# Side-chain changes in a nanobody against a DUF3718 protein

The starting design was a 119-residue nanobody directed at a DUF3718 domain-containing protein from Alteromonadaceae. All structures and outcomes here are model predictions, untested by experiment.

Target: MKKSTLVFIGAVSAFTFAPASFADINDDLANICTIVKNDDKSELRKKLRDVQNNYRLRLGDYYTGISCGGNSLIRYAMENGSTETGTYMIKRMGVSELTAAEKDGMPLQDWAQNNGYIESEIGKELLARIN

Starting design: EVQLVESGGGLVQPGGSLRLSCAASGFTDNDYVASWVRQAPGKGLEWVSYISGDGSRTNYADSVKGRFTISRDNSKNTLYLQMNSLRAEDTASYYCARLYFDGTFKFVWGQGTLVTVSS

The predicted pose of the binder on its target:
Amino acid sequence: MKKSTLVFIGAVSAFTFAPASFADINDDLANICTIVKNDDKSELRKKLRDVQNNYRLRLGDYYTGISCGGNSLIRYAMENGSTETGTYMIKRMGVSELTAAEKDGMPLQDWAQNNGYIESEIGKELLARIN
Amino acid sequence: EVQLVESGGGLVQPGGSLRLSCAASGFTDNDYVASWVRQAPGKGLEWVSYISGDGSRTNYADSVKGRFTISRDNSKNTLYLQMNSLRAEDTASYYCARLYFDGTFKFVWGQGTLVTVSS
């Protein structure tokens, strides 16, 4: 029996423990790549807030497990010119998370430089955040 | 097969201390976020504490703030909960939980360890 999605939001309530349904974090993250590609900041904000409310996770806690066309979310935003969602995600992550090597061993700054995105609005926000 | 095993529970008097451990085995991913969650007899789950994967961020339920400390030693794949100034209302089964990614996300839970705070 998996207990994998039953996360309580703070309040002390007396109720019988029962996994009445398992919310699946993967379902709650569904279409996040499309949301970023479409640069839909309002839907991204709602999705990240829902994950935080349901699982007590911040973006940095699951960012490294998300792949969009082989890219991390922020790289994907850069490739698609998704300025609103890209800058929003950078503001929601810590400096240590933004400077860490991604799955291919390359940090976001180096990748953005090598691929011509460092002078984009997303790249500028990244540099402002990590310097 | 991934597994979490809690230990360190027991009977303790009010005002006492216990240290819970959660040993992880079989995990092949990065060190992801982990939490302690408790369930008092006849009640639902209550989130207790959170620690980020690298240990740099922690957070606590108001009911335990200042008394409990979460920590982790990633070199030993072990999560800890130091519980001080224990009260009768801290009596519960304590579970560790951890996010795991093996191509898809899942939460992994231990079997729990019972803490009883009684005179």

Residues are numbered sequentially along each chain, not by an antibody scheme. In the binder's CDR3, F105 lay against target I25, L29, Y62 and G65, while its backbone and T104 hydrogen-bonded to target N26. Binder F101 rested on target G65, and F107 on target Y55.

In CDR1, Y32 hydrogen-bonded to target T64, and V33 met target L57 and D61. In CDR2, Y50 hydrogen-bonded to D61, and R57 formed salt bridges with target D61 and E97 while lying near the like-charged target R58. Framework residues L45 and W47 touched target L6 and R56, respectively. Each change was made to the best binder so far, the working design.

## T104S

In the calculations, T104S appeared neutral for binding. Threonine had hydrogen-bonded to target N26, whereas serine, in a shifted pose, only grazed it. That bond was perhaps a minor contributor. T104 stayed.

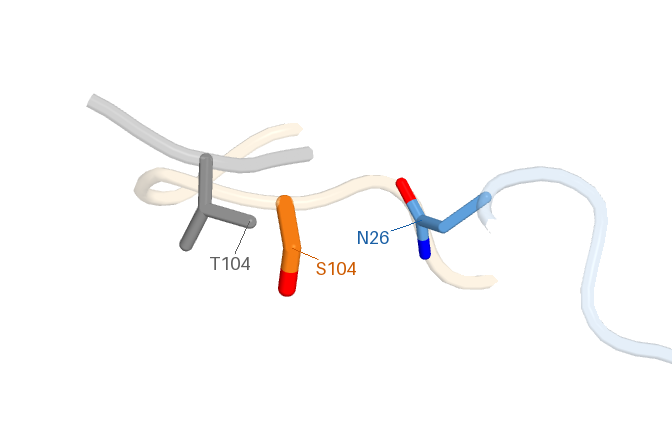
T104S beside target N26, with the old side chain gray, the new one orange and target residues blue. Here and below, any dashes link polar atoms that lie close in one sampled model; the discussion ignores those that don't recur across predictions.

## L99M

With L99M, the modelled complex seemed far more loosely bound. Leucine in CDR3 had lightly touched target I25, L57, D61 and Y62, but with methionine no reliable pose emerged. Such light contacts do not explain the loss, although leucine's compact, branched shape may have mattered. L99 stayed.

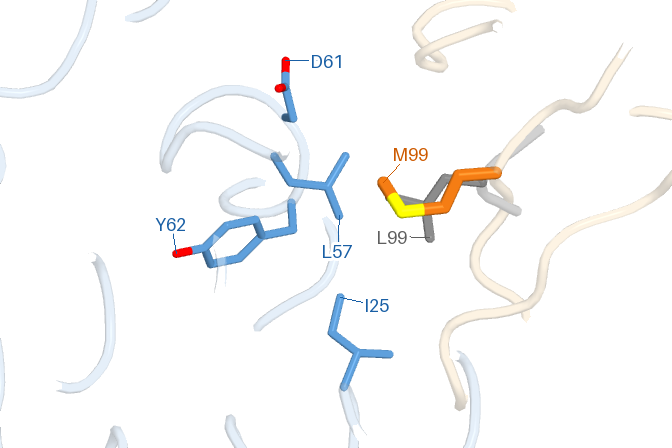
L99M with target I25, L57, D61 and Y62.

## V33A

Provided V33A was present, the binder's hold was predicted to tighten. Alanine kept valine's contact with target D61 but gave up target L57, which binder L99 took up as the pose shifted. Binder R57 lost its salt bridge to D61. The smaller side chain probably let the surfaces settle together better, and V33A entered the working design.

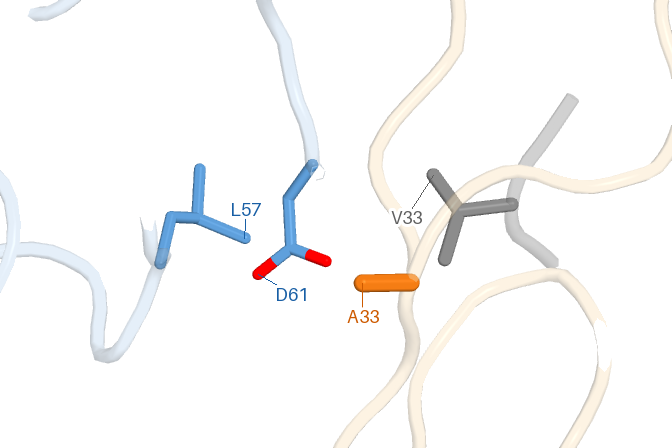
V33A with target L57 and D61.

## A34S

Swapping in A34S gave predicted binding much like that of the working design. Neither residue made steady contact with the target, so the added hydroxyl presumably had little to offer, although the pose moved. A34 stayed.

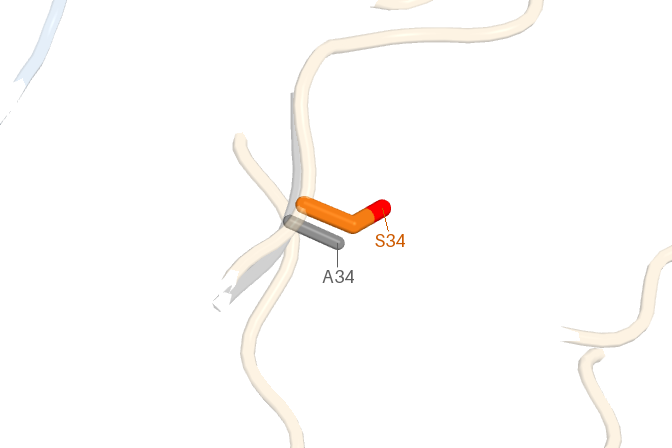
A34S, with no target residue near enough to be drawn.

## R57A + L99W

Against R57A + L99W, the working design was predicted to remain the better binder. Alanine removed a positive charge near target R58 but scarcely reached that residue. Leucine had met target L57 and Y62; tryptophan spread across F22, I25, Y55 and L57, and binder F107 moved from target Y55 to F22. The large ring may have displaced useful packing, but the two effects could not be separated. Both changes were dropped.

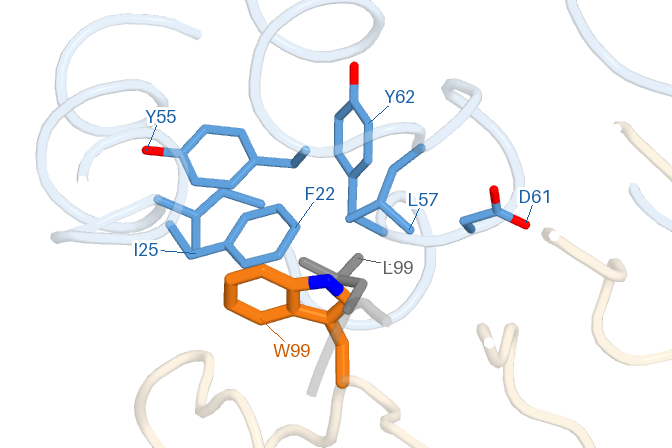
L99W with target F22, I25, Y55, L57, D61 and Y62.

## Y32G

Y32G made a likely better binder than the working design. Tyrosine's hydrogen bond to target T64 disappeared, and glycine made no steady contact. The contacts do not explain the gain; losing the ring or freeing the CDR1 backbone may have allowed the accompanying shift in pose. Y32G was carried forward alongside V33A.

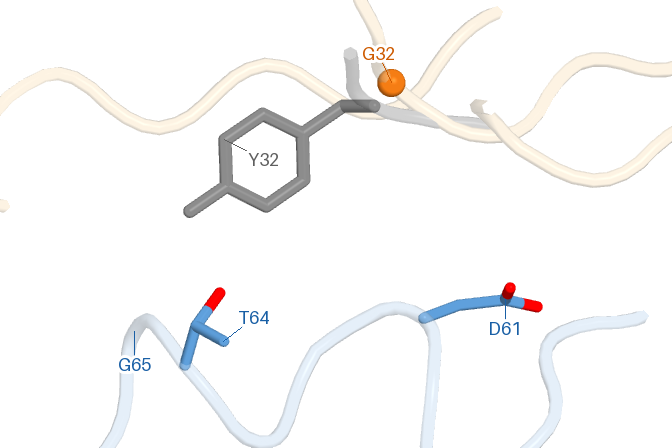
Y32G with target D61, T64 and G65.

## Y50D

In the model, Y50D appeared to compromise binding. Tyrosine had lain against target R58 and D61 and hydrogen-bonded to D61. Aspartate instead formed a salt bridge with target R56. In the shifted pose, binder R57 regained its bridge to D61, D54 hydrogen-bonded to target S96, and F105 leaned on target N26. These gains apparently could not replace tyrosine's ring and hydroxyl, so Y50 stayed.

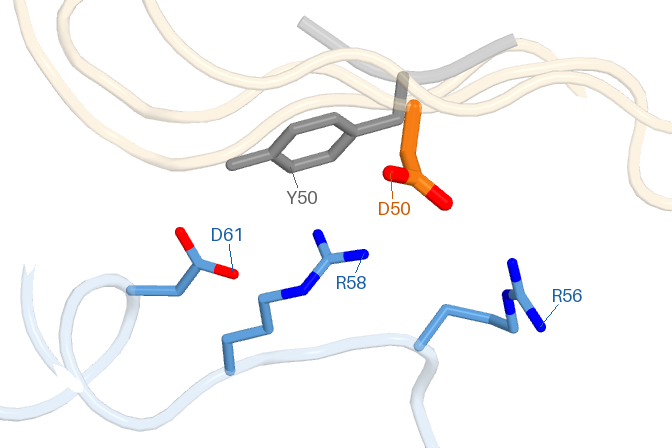
Y50D with target R56, R58 and D61.

## Y50F

With Y50F, the predicted complex seemed far more loosely bound. Lacking the hydroxyl, the ring could not hydrogen-bond to target D61 and moved from R58 and D61 to R56 and L57. Binder L99 lost target Y62, although R57 bridged to D61 and F107 reached target I25. The hydroxyl probably anchored the ring and helped set the whole pose. Y50 was retained.

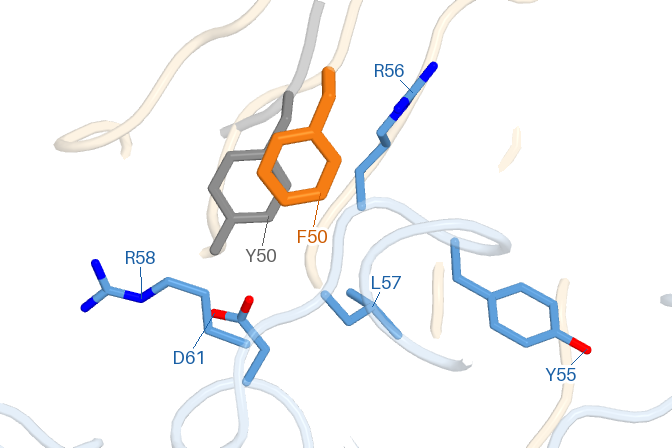
Y50F with target Y55, R56, L57, R58 and D61.

## S52Y

Once S52Y was present, the binder's hold was predicted to loosen. Serine in CDR2 had only brushed target D61. Tyrosine lay against target R58 and hydrogen-bonded to it, as did binder Y50 in the altered pose. The added contacts do not account for the loss, though the ring's bulk might. S52 stayed.

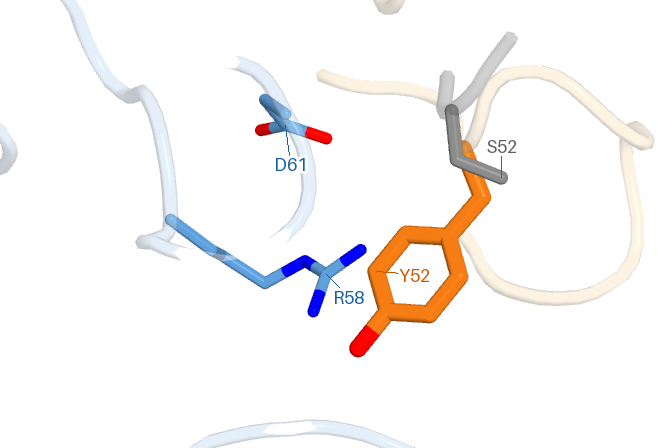
S52Y with target R58 and D61.

## F101Y + F105T

Swapping in F101Y + F105T left a far weaker predicted binder. Y101 kept the contact with target G65. T105 retained target I25 and the backbone bond to N26, and hydrogen-bonded to the G65 backbone, but lost phenylalanine's packing against L29, Y62, G65 and I66. Uncovering that largely hydrophobic patch was a plausible cause, although neither change was tried alone. Both were discarded.

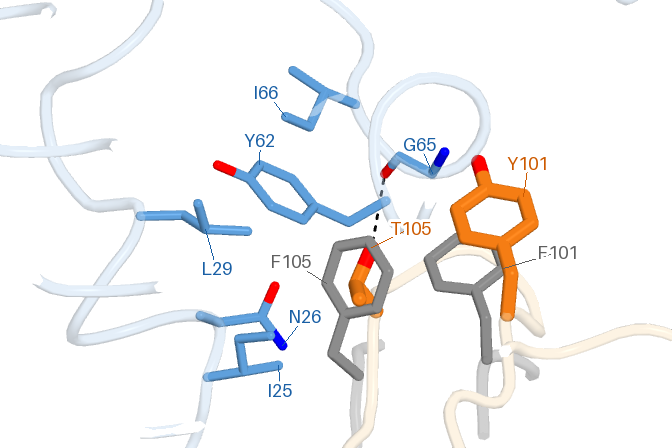
F101Y + F105T with target I25, N26, L29, Y62, G65 and I66.

## S35Y + Y50R

Set against S35Y + Y50R, the working design was predicted to bind far better. Serine had grazed target R56; Y35 met target L57 and hydrogen-bonded to the Y55 backbone. R50 replaced tyrosine's hydrogen bond to target D61 with a salt bridge and bonded to the R56 backbone, but brought positive charge near R58. Binder L99 lost target Y62, and F107 lost L57. Repulsion, crowding or both may have been responsible, and neither change was kept.

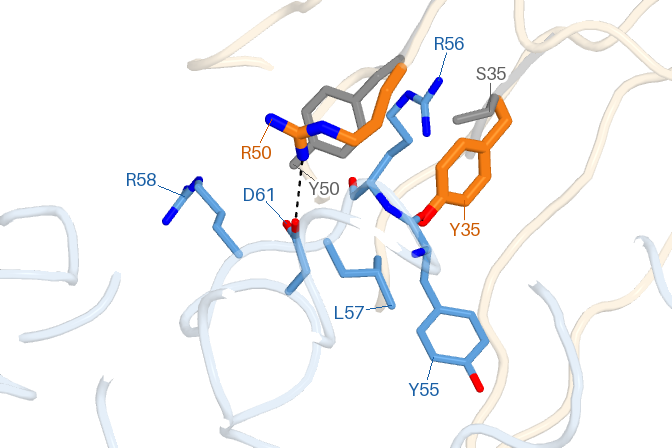
S35Y + Y50R with target Y55, R56, L57, R58 and D61.

## F107W

F107W made a likely poorer binder than the working design. Tryptophan kept phenylalanine's contacts with target Y55 and L57 and added F22. However, binder L99 slid from target L57 and Y62 to I25, and Y50 lost target R58. The larger ring seemed to gain its contact at the expense of other binder residues. It was rejected.

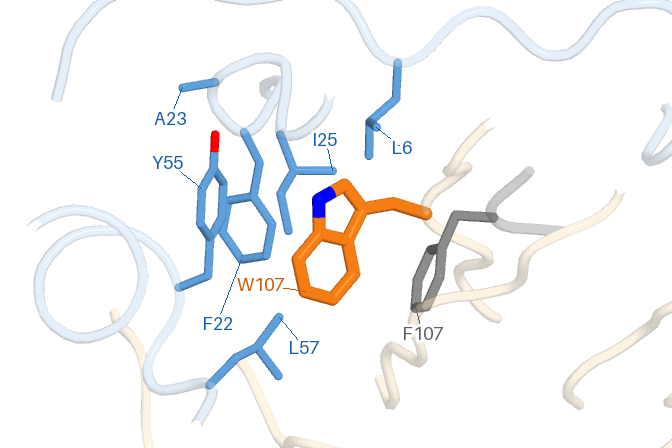
F107W with target L6, F22, A23, I25, Y55 and L57.

## S52H

According to the model, S52H compromised binding severely. Where serine had hardly reached target D61, histidine hydrogen-bonded to both D61 and E97, and the pose moved. As with tyrosine, new bonds accompanied a poorer result, suggesting that rings fitted badly here. S52 stayed.

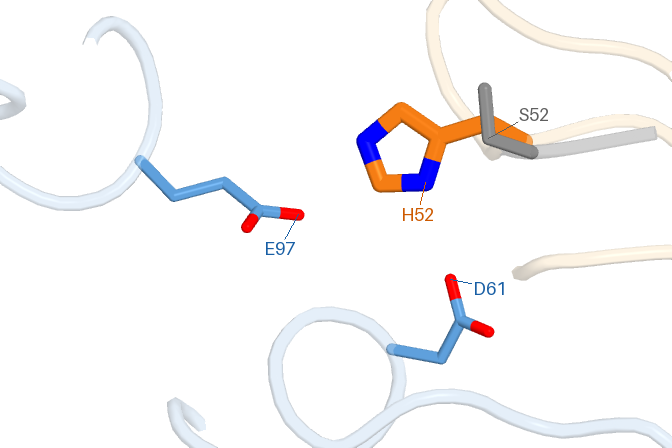
S52H with target D61 and E97.

## A33L

With A33L, the modelled complex seemed far more loosely bound. Alanine had sat against target D61, whereas leucine yielded no dependable pose. Together with the earlier gain from trimming valine, this pointed to a tight space. A33 stayed.

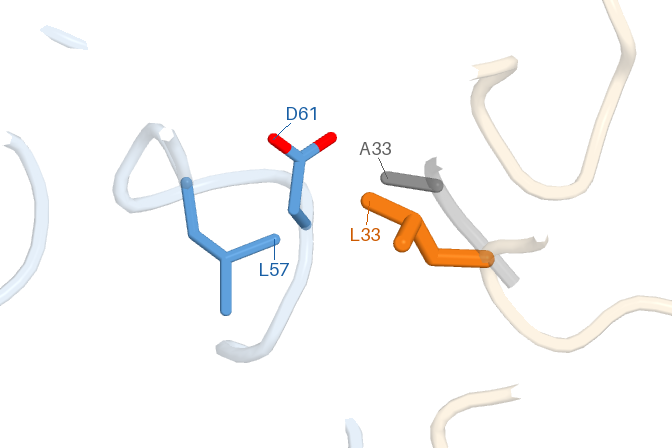
A33L with target L57 and D61.

## F101L

With F101L present, the binder's grip was predicted to hold. Phenylalanine had rested on target G65, while leucine only skimmed D61, Y62, T64 and G65. Binder Y50 lost target R58 and F105 lost target I66, without evident cost. An aromatic ring seemed dispensable here, but with nothing gained, F101 stayed.

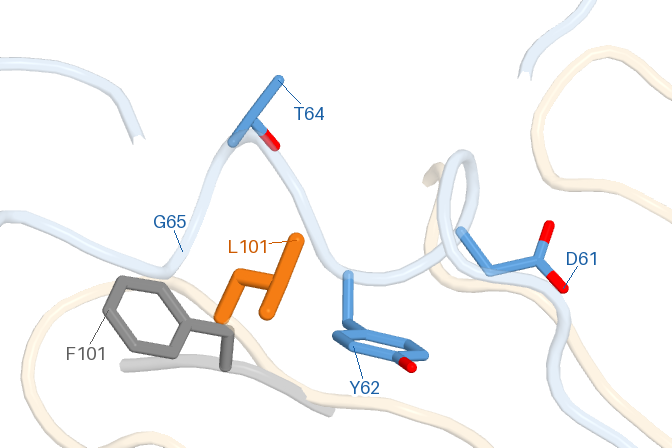
F101L with target D61, Y62, T64 and G65.

## R57T + F107I

Swapping in R57T + F107I produced a stronger predicted binder. Threonine kept arginine's contact with target R58 without the like charge, and binder Y50 gained a hydrogen bond to R58. Isoleucine kept target Y55 but released L57. Relief of repulsion and a more compact side chain could each have helped, but neither was isolated. Both changes joined the working design.

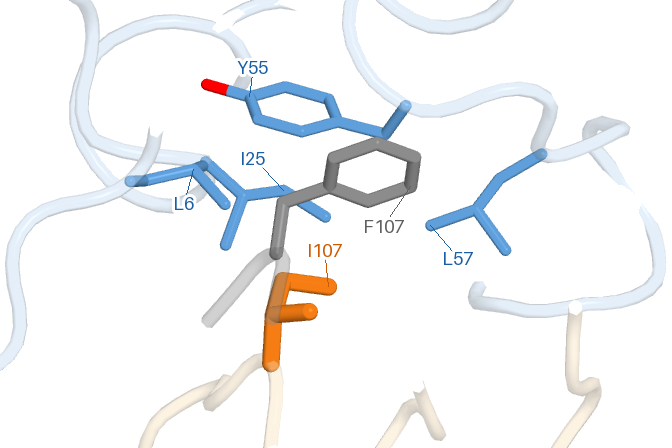
F107I with target L6, I25, Y55 and L57.

## A33Y + T104N

Compared with A33Y + T104N, the working design was predicted to bind far better. Y33 added target L57 to alanine's contact with D61, while binder L99 lost D61. N104 lost threonine's hydrogen bond to target N26. In the shifted pose, binder L45 and Y95 met target P19 and F17, and D54 bonded to target S96. Crowding at position 33 would fit the earlier results, though T104N may have contributed. Both were dropped.

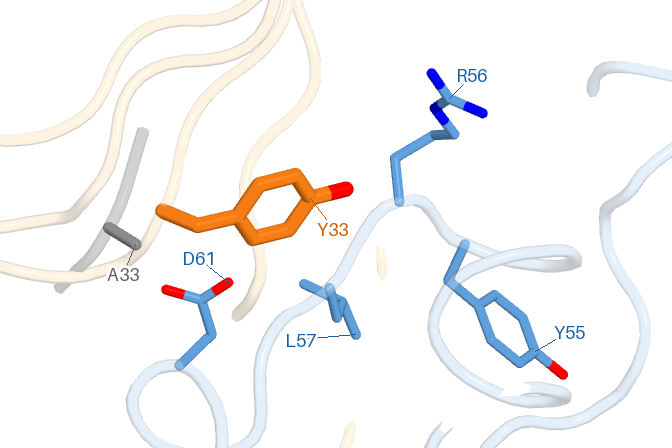
A33Y with target Y55, R56, L57 and D61.

## F105W

F105W gave a likely poorer binder than the working design. Tryptophan preserved the backbone bond to target N26 and the contacts with Y62 and G65, but lost L29 and I66. The larger ring probably matched this hydrophobic patch less closely. F105 stayed.

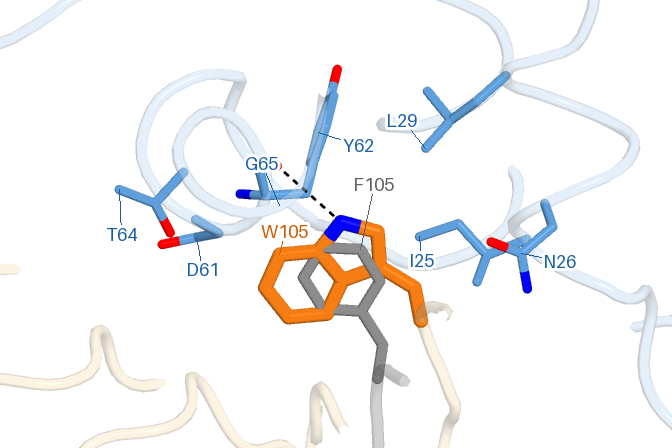
F105W with target I25, N26, L29, D61, Y62, T64 and G65.

## Y32G + V33A + R57T + F107I

The best design overall carried these four changes. It was predicted to bind far better than the starting design, and its interface was modelled with confidence.

Final design: EVQLVESGGGLVQPGGSLRLSCAASGFTDNDGAASWVRQAPGKGLEWVSYISGDGSTTNYADSVKGRFTISRDNSKNTLYLQMNSLRAEDTASYYCARLYFDGTFKIVWGQGTLVTVSS

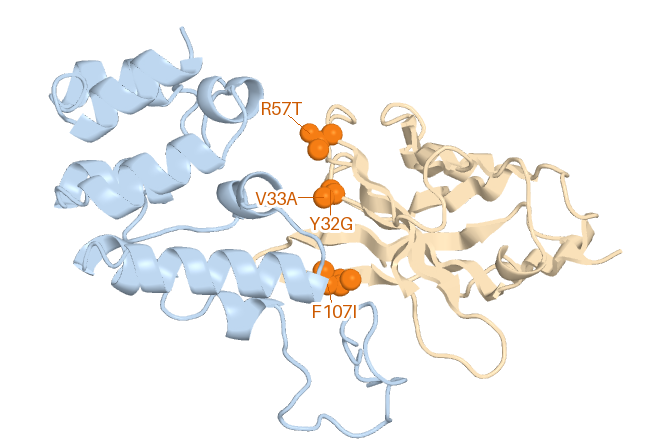
The final complex, with the target pale blue, the binder pale orange and the changed side chains as orange spheres.

## What the target wanted from a binder

The predictions favored an interface carried by binder Y50, L99 and F105. Position 50 needed tyrosine, whose ring lay along the target's R56 and R58 loop and whose hydroxyl bonded to R58 and helical D61. Leucine suited position 99, against target L57, D61 and Y62. Phenylalanine best covered target L29, Y62, G65 and I66 from position 105, with its backbone bonded to N26. Framework W47 added contact with target R56.

Around these anchors, the predictions favored small side chains: glycine at binder position 32, alanine at 33 and serine at 52. Uncharged T57 beside target R58 and compact I107 against target Y55 were favored as a pair. Position 101 tolerated leucine, and positions 34 and 104 tolerated serine.

The changes to avoid, according to the models, were bulk at binder position 33, rings at 52, methionine at 99, tryptophan at 105 or 107, and any loss of tyrosine at 50. New hydrogen bonds and salt bridges often accompanied weaker predicted binding, so they were a poor guide unless the side chain also fitted its space.